A walk through minibinder substitutions against an ArsR/SmtB family transcription factor

The target is an ArsR/SmtB family transcription factor from Acetobacteraceae, possibly a single domain of the protein.

Target sequence: MAQPPTPDLSATDVTLITRALADPRRYGIVTQVAGAGDTLQCCALAEAGRVSPSTMTHHLQQLEQAGLIEVTRDGRFAKLRFVRDRYERYLSRLQHDAAPAAARSCAGDGAPSGA

Starting binder, 66 residues: QESEDEYYEELLRVILQLLREGNFPSAVDRLNDLDPDLKAIVKPILDDVERLRRRERAREERERRR

Modelled complex:
Amino acid sequence: MAQPPTPDLSATDVTLITRALADPRRYGIVTQVAGAGDTLQCCALAEAGRVSPSTMTHHLQQLEQAGLIEVTRDGRFAKLRFVRDRYERYLSRLQHDAAPAAARSCAGDGAPSGA
Amino acid sequence: QESEDEYYEELLRVILQLLREGNFPSAVDRLNDLDPDLKAIVKPILDDVERLRRRERAREERERRR
Repeated sequence: MAQPPTPDLSATDVTLITRALADPRRYGIVTQVAGAGDTLQCCALAEAGRVSPSTMTHHLQQLEQAGLIEVTRDGRFAKLRFVRDRYERYLSRLQHDAAPAAARSCAGDGAPSGA
Repeated sequence: QESEDEYYEELLRVILQLLREGNFPSAVDRLNDLDPDLKAIVKPILDDVERLRRRERAREERERRR
């Protein structure tokens, strides 16, 4: 069945997550789901009823595509769960990518990385 | 479509630059002067990175105590 270990995020994953969070509404949705502790019904989002159903679906699809939330359908209802481990890996990757090259080598450096 | 990809790549570069500077308040103020919407996007992510850093430092201090 599905079984892969959780790999480190790729540069593409980092860009996808950055894109998903590049809207204050989508970041707000993530915060609400993260604050629920377990799952949150889609209708419980503050944005429910304030944006069109198609706009809400688009926001959730972008967050799901980035892997920041999981959507579970139970009949006509959707439950949302925050994928905290992936978000924390995103933050760690940002911190790692921002470090100077010397700091990133972490092994005391000086080792040539030739071909 | 293609210009959107460039926008998000540039946004990522801005985030990384701010993290390298280490003085987030000063850098965020410069962003706000240029684009207030960027502040609303970037600041929460920077705050989350800082929270992660604090957690890592606290763990290292406990391990050093052993």

The site is mostly helical. It includes the target's Val14 to Tyr27 stretch, which faces the binder's first and third helices, and its Tyr87 to Ala98 stretch, which mixes nonpolar and polar side chains. All structures and outcomes here are a model's predictions, unverified by experiment. Each mutant is made from, and compared with, the template, meaning the best design so far. Substitutions are always in the binder.

1. Against the target, phenylalanine in place of Leu11, proline in place of Ile15, glutamate in place of Asp48 and tyrosine in place of Glu56 make for a far worse predicted binder. No reliable complex emerges. In the template, Leu11 rests against target Thr18 and Ala22, and Asp48 hydrogen-bonds to target Tyr27 and Tyr87. Proline may disrupt the first helix, but no substitution is isolated.

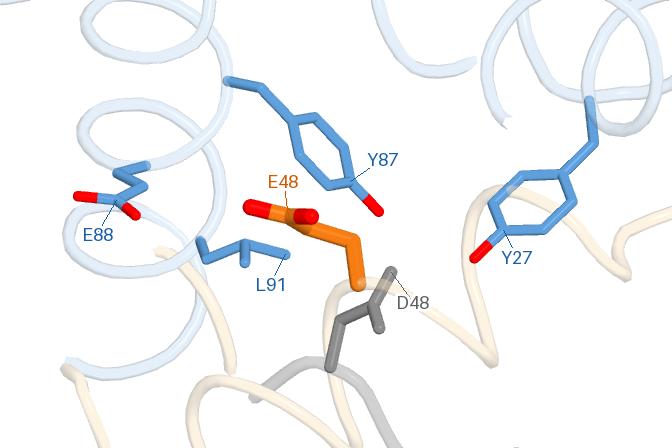
Glutamate in place of Asp48, overlaid on the template's pose near target Tyr27, Tyr87 and Leu91, with the old side chain gray, the new orange and target residues blue. In every panel, a dashed line is a polar contact in that particular model; some don't hold up in repeat predictions, and the text doesn't count them.

2. Our model estimates that asparagine in place of Ala40, methionine in place of Ile45, threonine in place of Asp48 and phenylalanine in place of Arg55 greatly diminish binding. The mutant has no dependable placement. All lie in the third helix, where the original residues meet target Pro24, Leu21, Tyr87 and Glu88, respectively. Losing the charged groups at 48 and 55 may contribute.

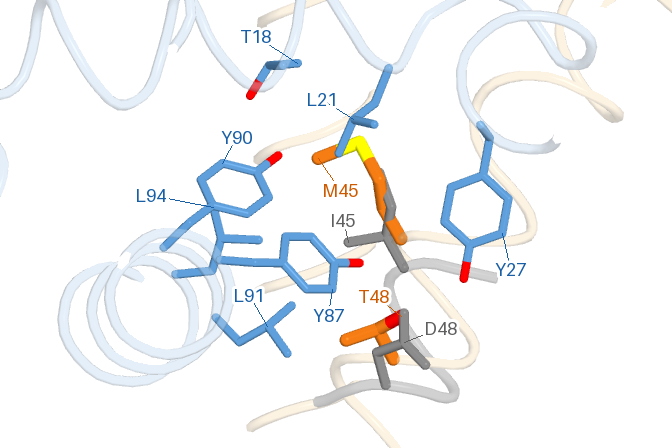
Threonine in place of Asp48 and methionine in place of Ile45, overlaid on the template's pose near target Leu21, Tyr27 and Tyr87.

3. Model output for methionine in place of Arg53: severely impaired binding. Methionine keeps arginine's contact with target Gln95, but the binder shifts. Its Leu16, Ile45 and Val49 lose their respective contacts with target Ala98, Leu21 and Leu91. In this template, the cost seems to come from nonpolar packing lost elsewhere.

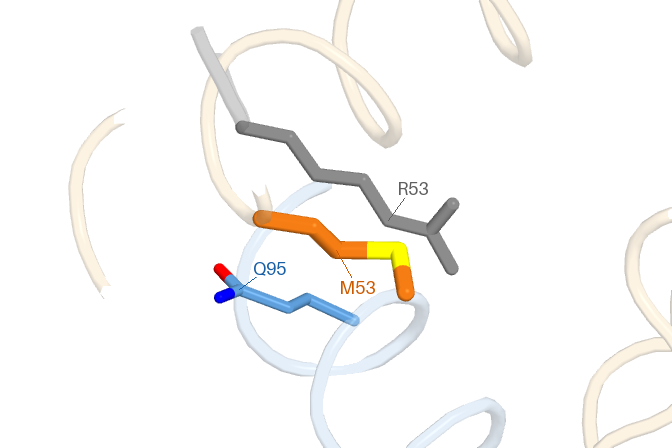
Methionine in place of Arg53, with target Gln95.

4. As a result of phenylalanine in place of Asp48, much predicted affinity is lost. The model cannot settle on a complex. Aspartate lies against target Leu91 and accepts hydrogen bonds from the target's tyrosine hydroxyls, which a bulky phenyl ring cannot do. This lone substitution suggests that a compact polar group matters here.

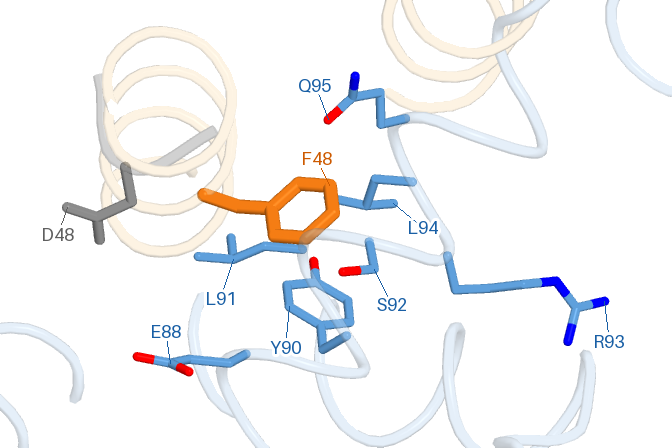
Phenylalanine in place of Asp48, overlaid on the template's pose near target Glu88 and Leu91.

5. The mutant with glutamate in place of Asp5 shows no real gain or loss in predicted binding. Aspartate, early in the first helix, only grazes target Arg19, and the longer glutamate finds no lasting partner. Binder Leu16 also slips off target Ala98, with little effect. The template stays.

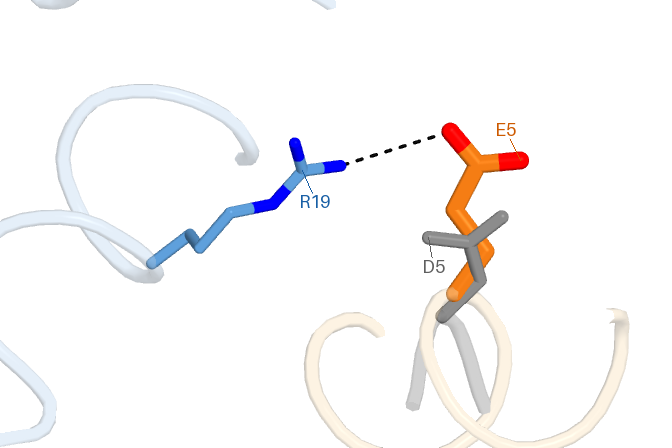
Glutamate in place of Asp5, with target Arg19.

6. When asparagine in place of Leu12, phenylalanine in place of Ile41, isoleucine in place of Val49 and proline in place of Arg55 are introduced, the predicted complex is far weaker. Its geometry is uncertain. The original residues touch target Val14, Ala22, Leu91 and Glu88, respectively. Proline removes a salt bridge and could bend the third helix, though the other substitutions may share the blame.

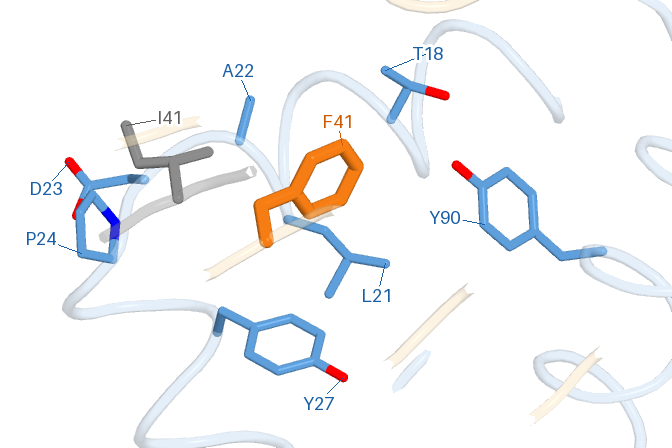
Phenylalanine in place of Ile41, with target Leu21, Ala22 and Pro24.

7. Against the target, arginine in place of Glu4, glutamate in place of Asp5, tyrosine in place of Leu16 and valine in place of Ile41 make for an essentially unchanged predicted binder. Position 4 loses its salt bridge to target Arg19, while valine still meets target Ala22 and Pro24. Tyrosine keeps leucine's contacts with target Leu94, Asp97 and Ala98 and adds a hydrogen bond to Asp97. Gains and losses may cancel, and nothing is carried forward.

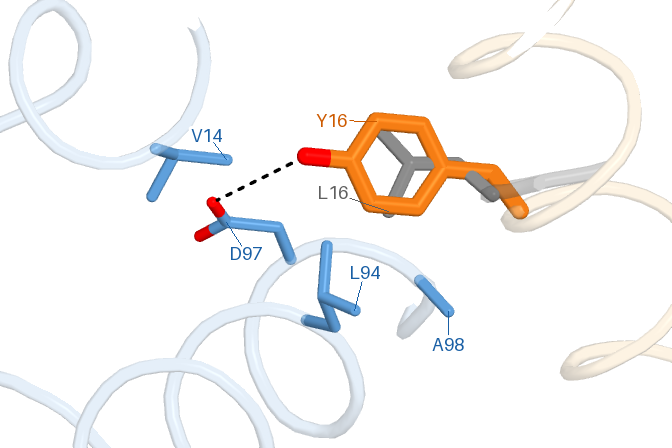
Tyrosine in place of Leu16, with target Leu94, Asp97 and Ala98.

8. Our model estimates that glutamine in place of Tyr8, alanine in place of Ile15 and of Leu19, and tyrosine in place of Asp48 sharply diminish binding. No trustworthy arrangement is found. The alanines strip nonpolar surface from beside target Leu94, and position 48 again carries a ring. That echoes mutant 4 without proving the cause.

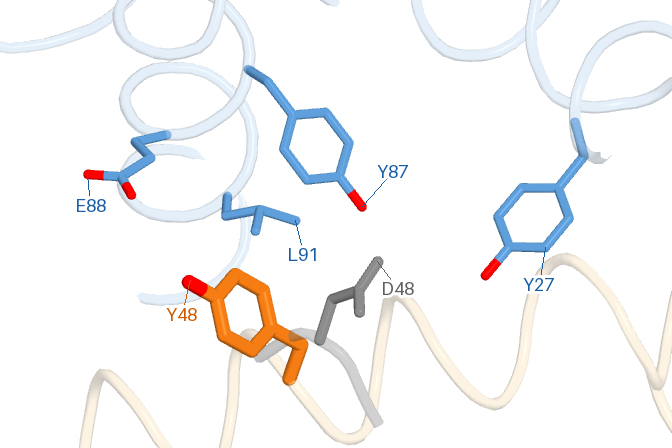
Tyrosine in place of Asp48, with target Tyr27, Tyr87 and Leu91.

9. Model output for arginine in place of Glu63: practically unaltered binding. Neither residue, late in the third helix, holds a contact with the target, which probably explains why reversing the charge matters so little. Glutamate stays.

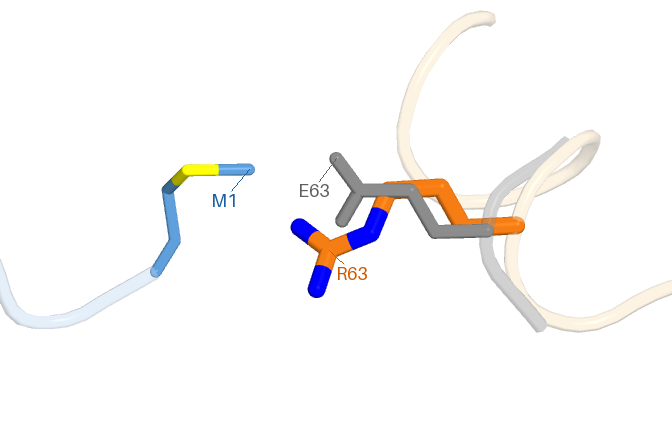
Arginine in place of Glu63, with target Met1.

10. As a result of tyrosine in place of Leu11, alanine in place of Leu19, phenylalanine in place of Arg20 and tyrosine in place of Arg55, predicted affinity falls steeply. The binder cannot be placed with confidence. In the template, Leu19 covers target Leu94 and Ala98, Arg20 adjoins target Ala98, and Arg55 pairs with target Glu88. Crowding by rings, lost packing and the lost charge pair are all plausible causes.

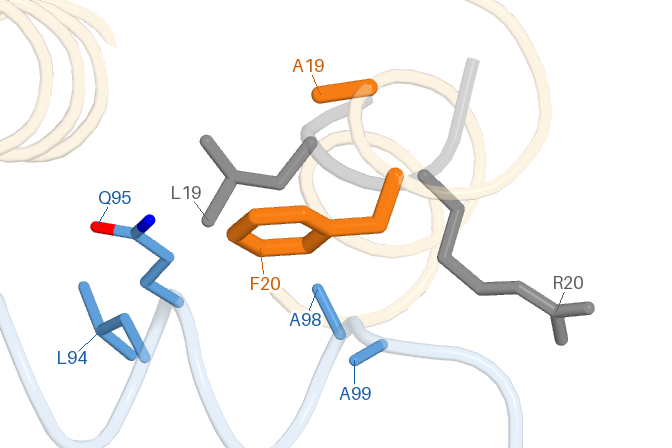
Phenylalanine in place of Arg20 and alanine in place of Leu19, overlaid on the template's pose near target Leu94 and Ala98.

11. The mutant with arginine in place of Ala40 is predicted to bind about as well as before. Alanine sits against target Pro24, whereas arginine only brushes it, suggesting a peripheral position with room for a long side chain. Alanine stays.

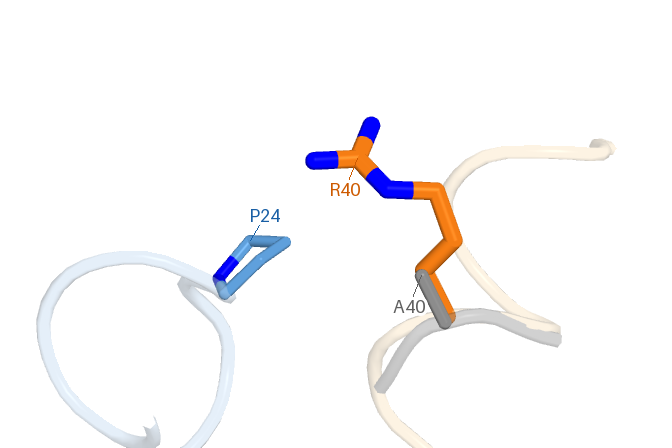
Arginine in place of Ala40, with target Pro24.

12. When phenylalanine in place of Leu16 is introduced, the predicted complex is weaker. The ring keeps target Leu94 and Asp97 but loses Ala98, and new contacts from binder Leu12 and Val49 do not compensate. Mutant 5 loses that Ala98 contact harmlessly and mutant 7 tolerates tyrosine here, so neither this loss nor ring size explains much. The missing hydroxyl may matter, but tyrosine is never tested alone.

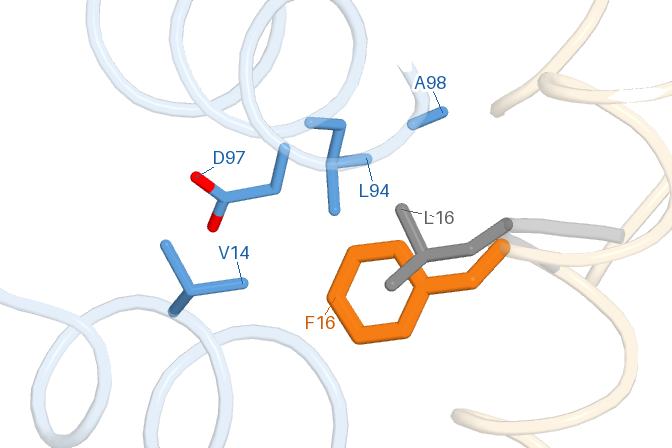
Phenylalanine in place of Leu16, with target Leu94, Asp97 and Ala98.

13. Against the target, arginine in place of Tyr7, histidine in place of Leu12, glycine in place of Pro44 and methionine in place of Arg53 make for a better predicted binder. This becomes the template. Arginine just reaches target Ala22, where tyrosine had no partner. Histidine and glycine loosen the contacts with target Val14 and Tyr27, respectively, and methionine retains target Gln95. Binder Tyr8 moves from target Ala22 toward Thr15 and Thr18, binder Asp37 takes over target Pro24 from binder Ile41, and binder Ile45 leaves target Leu21. No single substitution earns the credit, and methionine, harmful alone, evidently depends on its context.

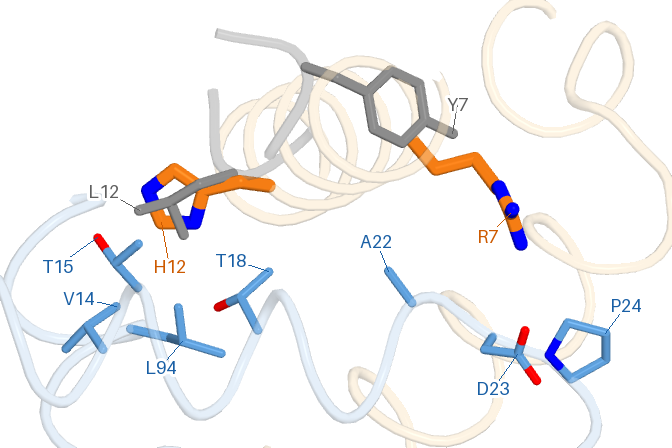
Histidine in place of Leu12 and arginine in place of Tyr7, with target Val14, Thr18 and Ala22.

14. Our model estimates that alanine in place of Arg65 does not appreciably change binding. Neither side chain engages the target from this terminal loop. A contact between binder Ile41 and target Asp23 disappears at little apparent cost. Arginine stays.

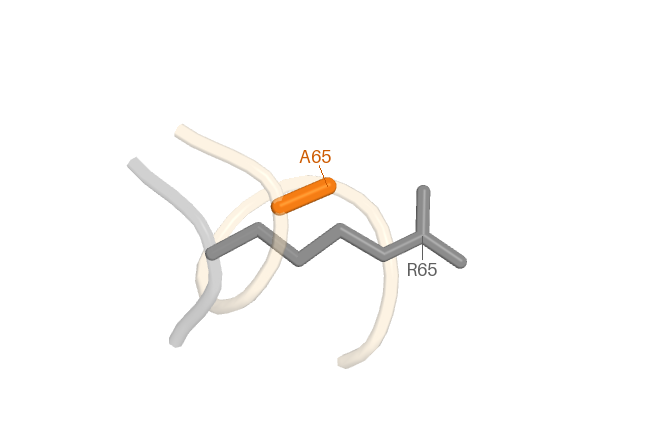
Alanine in place of Arg65, with no target residue near enough to draw.

15. Model output for alanine in place of Tyr8: improved binding. The mutant becomes the template. Tyrosine hydrogen-bonds to target Thr15 and leans on Thr18 and Arg19, and alanine keeps only the latter pair. Contacts alone do not explain the gain, but a small, helix-favoring residue may let the first helix seat more comfortably.

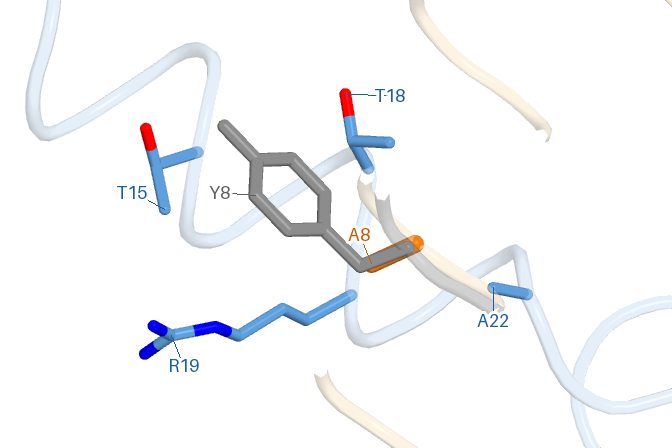
Alanine in place of Tyr8, with target Thr15, Thr18 and Arg19.

16. As a result of isoleucine in place of Leu19, predicted affinity is neither much gained nor lost. Both isomers cover target Leu94 and Ala98, so this patch seems to accept either branching pattern. Binder Leu52 loses touch with target Glu88, and leucine stays at 19.

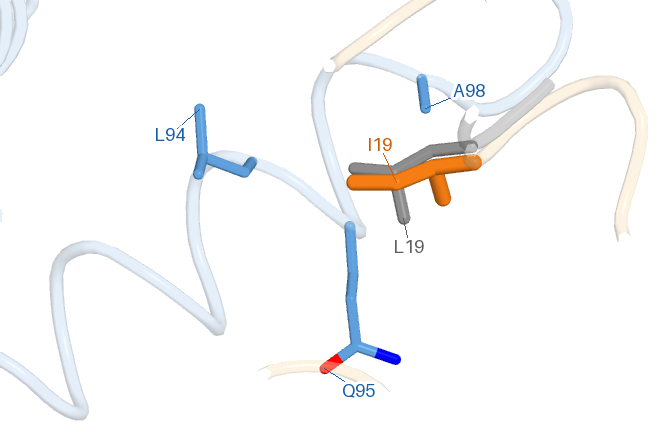
Isoleucine in place of Leu19, with target Leu94 and Ala98.

The best design is mutant 15, which carries Arg7, Ala8, His12, Gly44 and Met53. It is predicted to bind better than the start, with a confidently modelled interface.

Final sequence: QESEDERAEELHRVILQLLREGNFPSAVDRLNDLDPDLKAIVKGILDDVERLMRRERAREERERRR

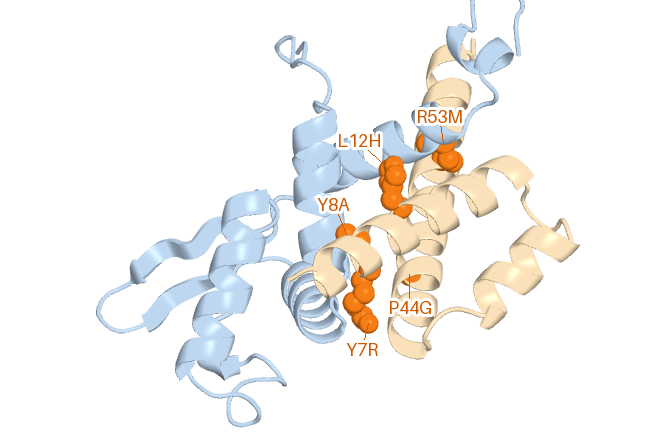
The final complex, with the target pale blue, the binder pale orange and side chains that differ from the start as orange spheres.

On the binder's first helix, the predictions favor small alanine at 8 and aliphatic residues against the target: Leu11 by target Thr18 and Ala22, and Ile15, Leu16 and Leu19 around target Leu94. Isoleucine also serves at 19. Polar contacts flank this surface in the final model, where binder Asp5 pairs with target Arg19, and binder Arg7 and Arg20 hydrogen-bond to the backbones of target Ala22 and Ala98.

On the third helix, they favor Asp48 bonded to target Tyr87, with nonpolar Val49 and Leu52 against target Leu91 and Ile41 by target Ala22. Keeping Arg55 opposite target Glu88 looks prudent, although it is only ever replaced alongside other residues. The predictions argue against phenylalanine at 16 or 48, against methionine at 53 without its companion substitutions and, less directly, against new prolines within the helices. The substitutions tried at 40, 63 and 65 make little difference.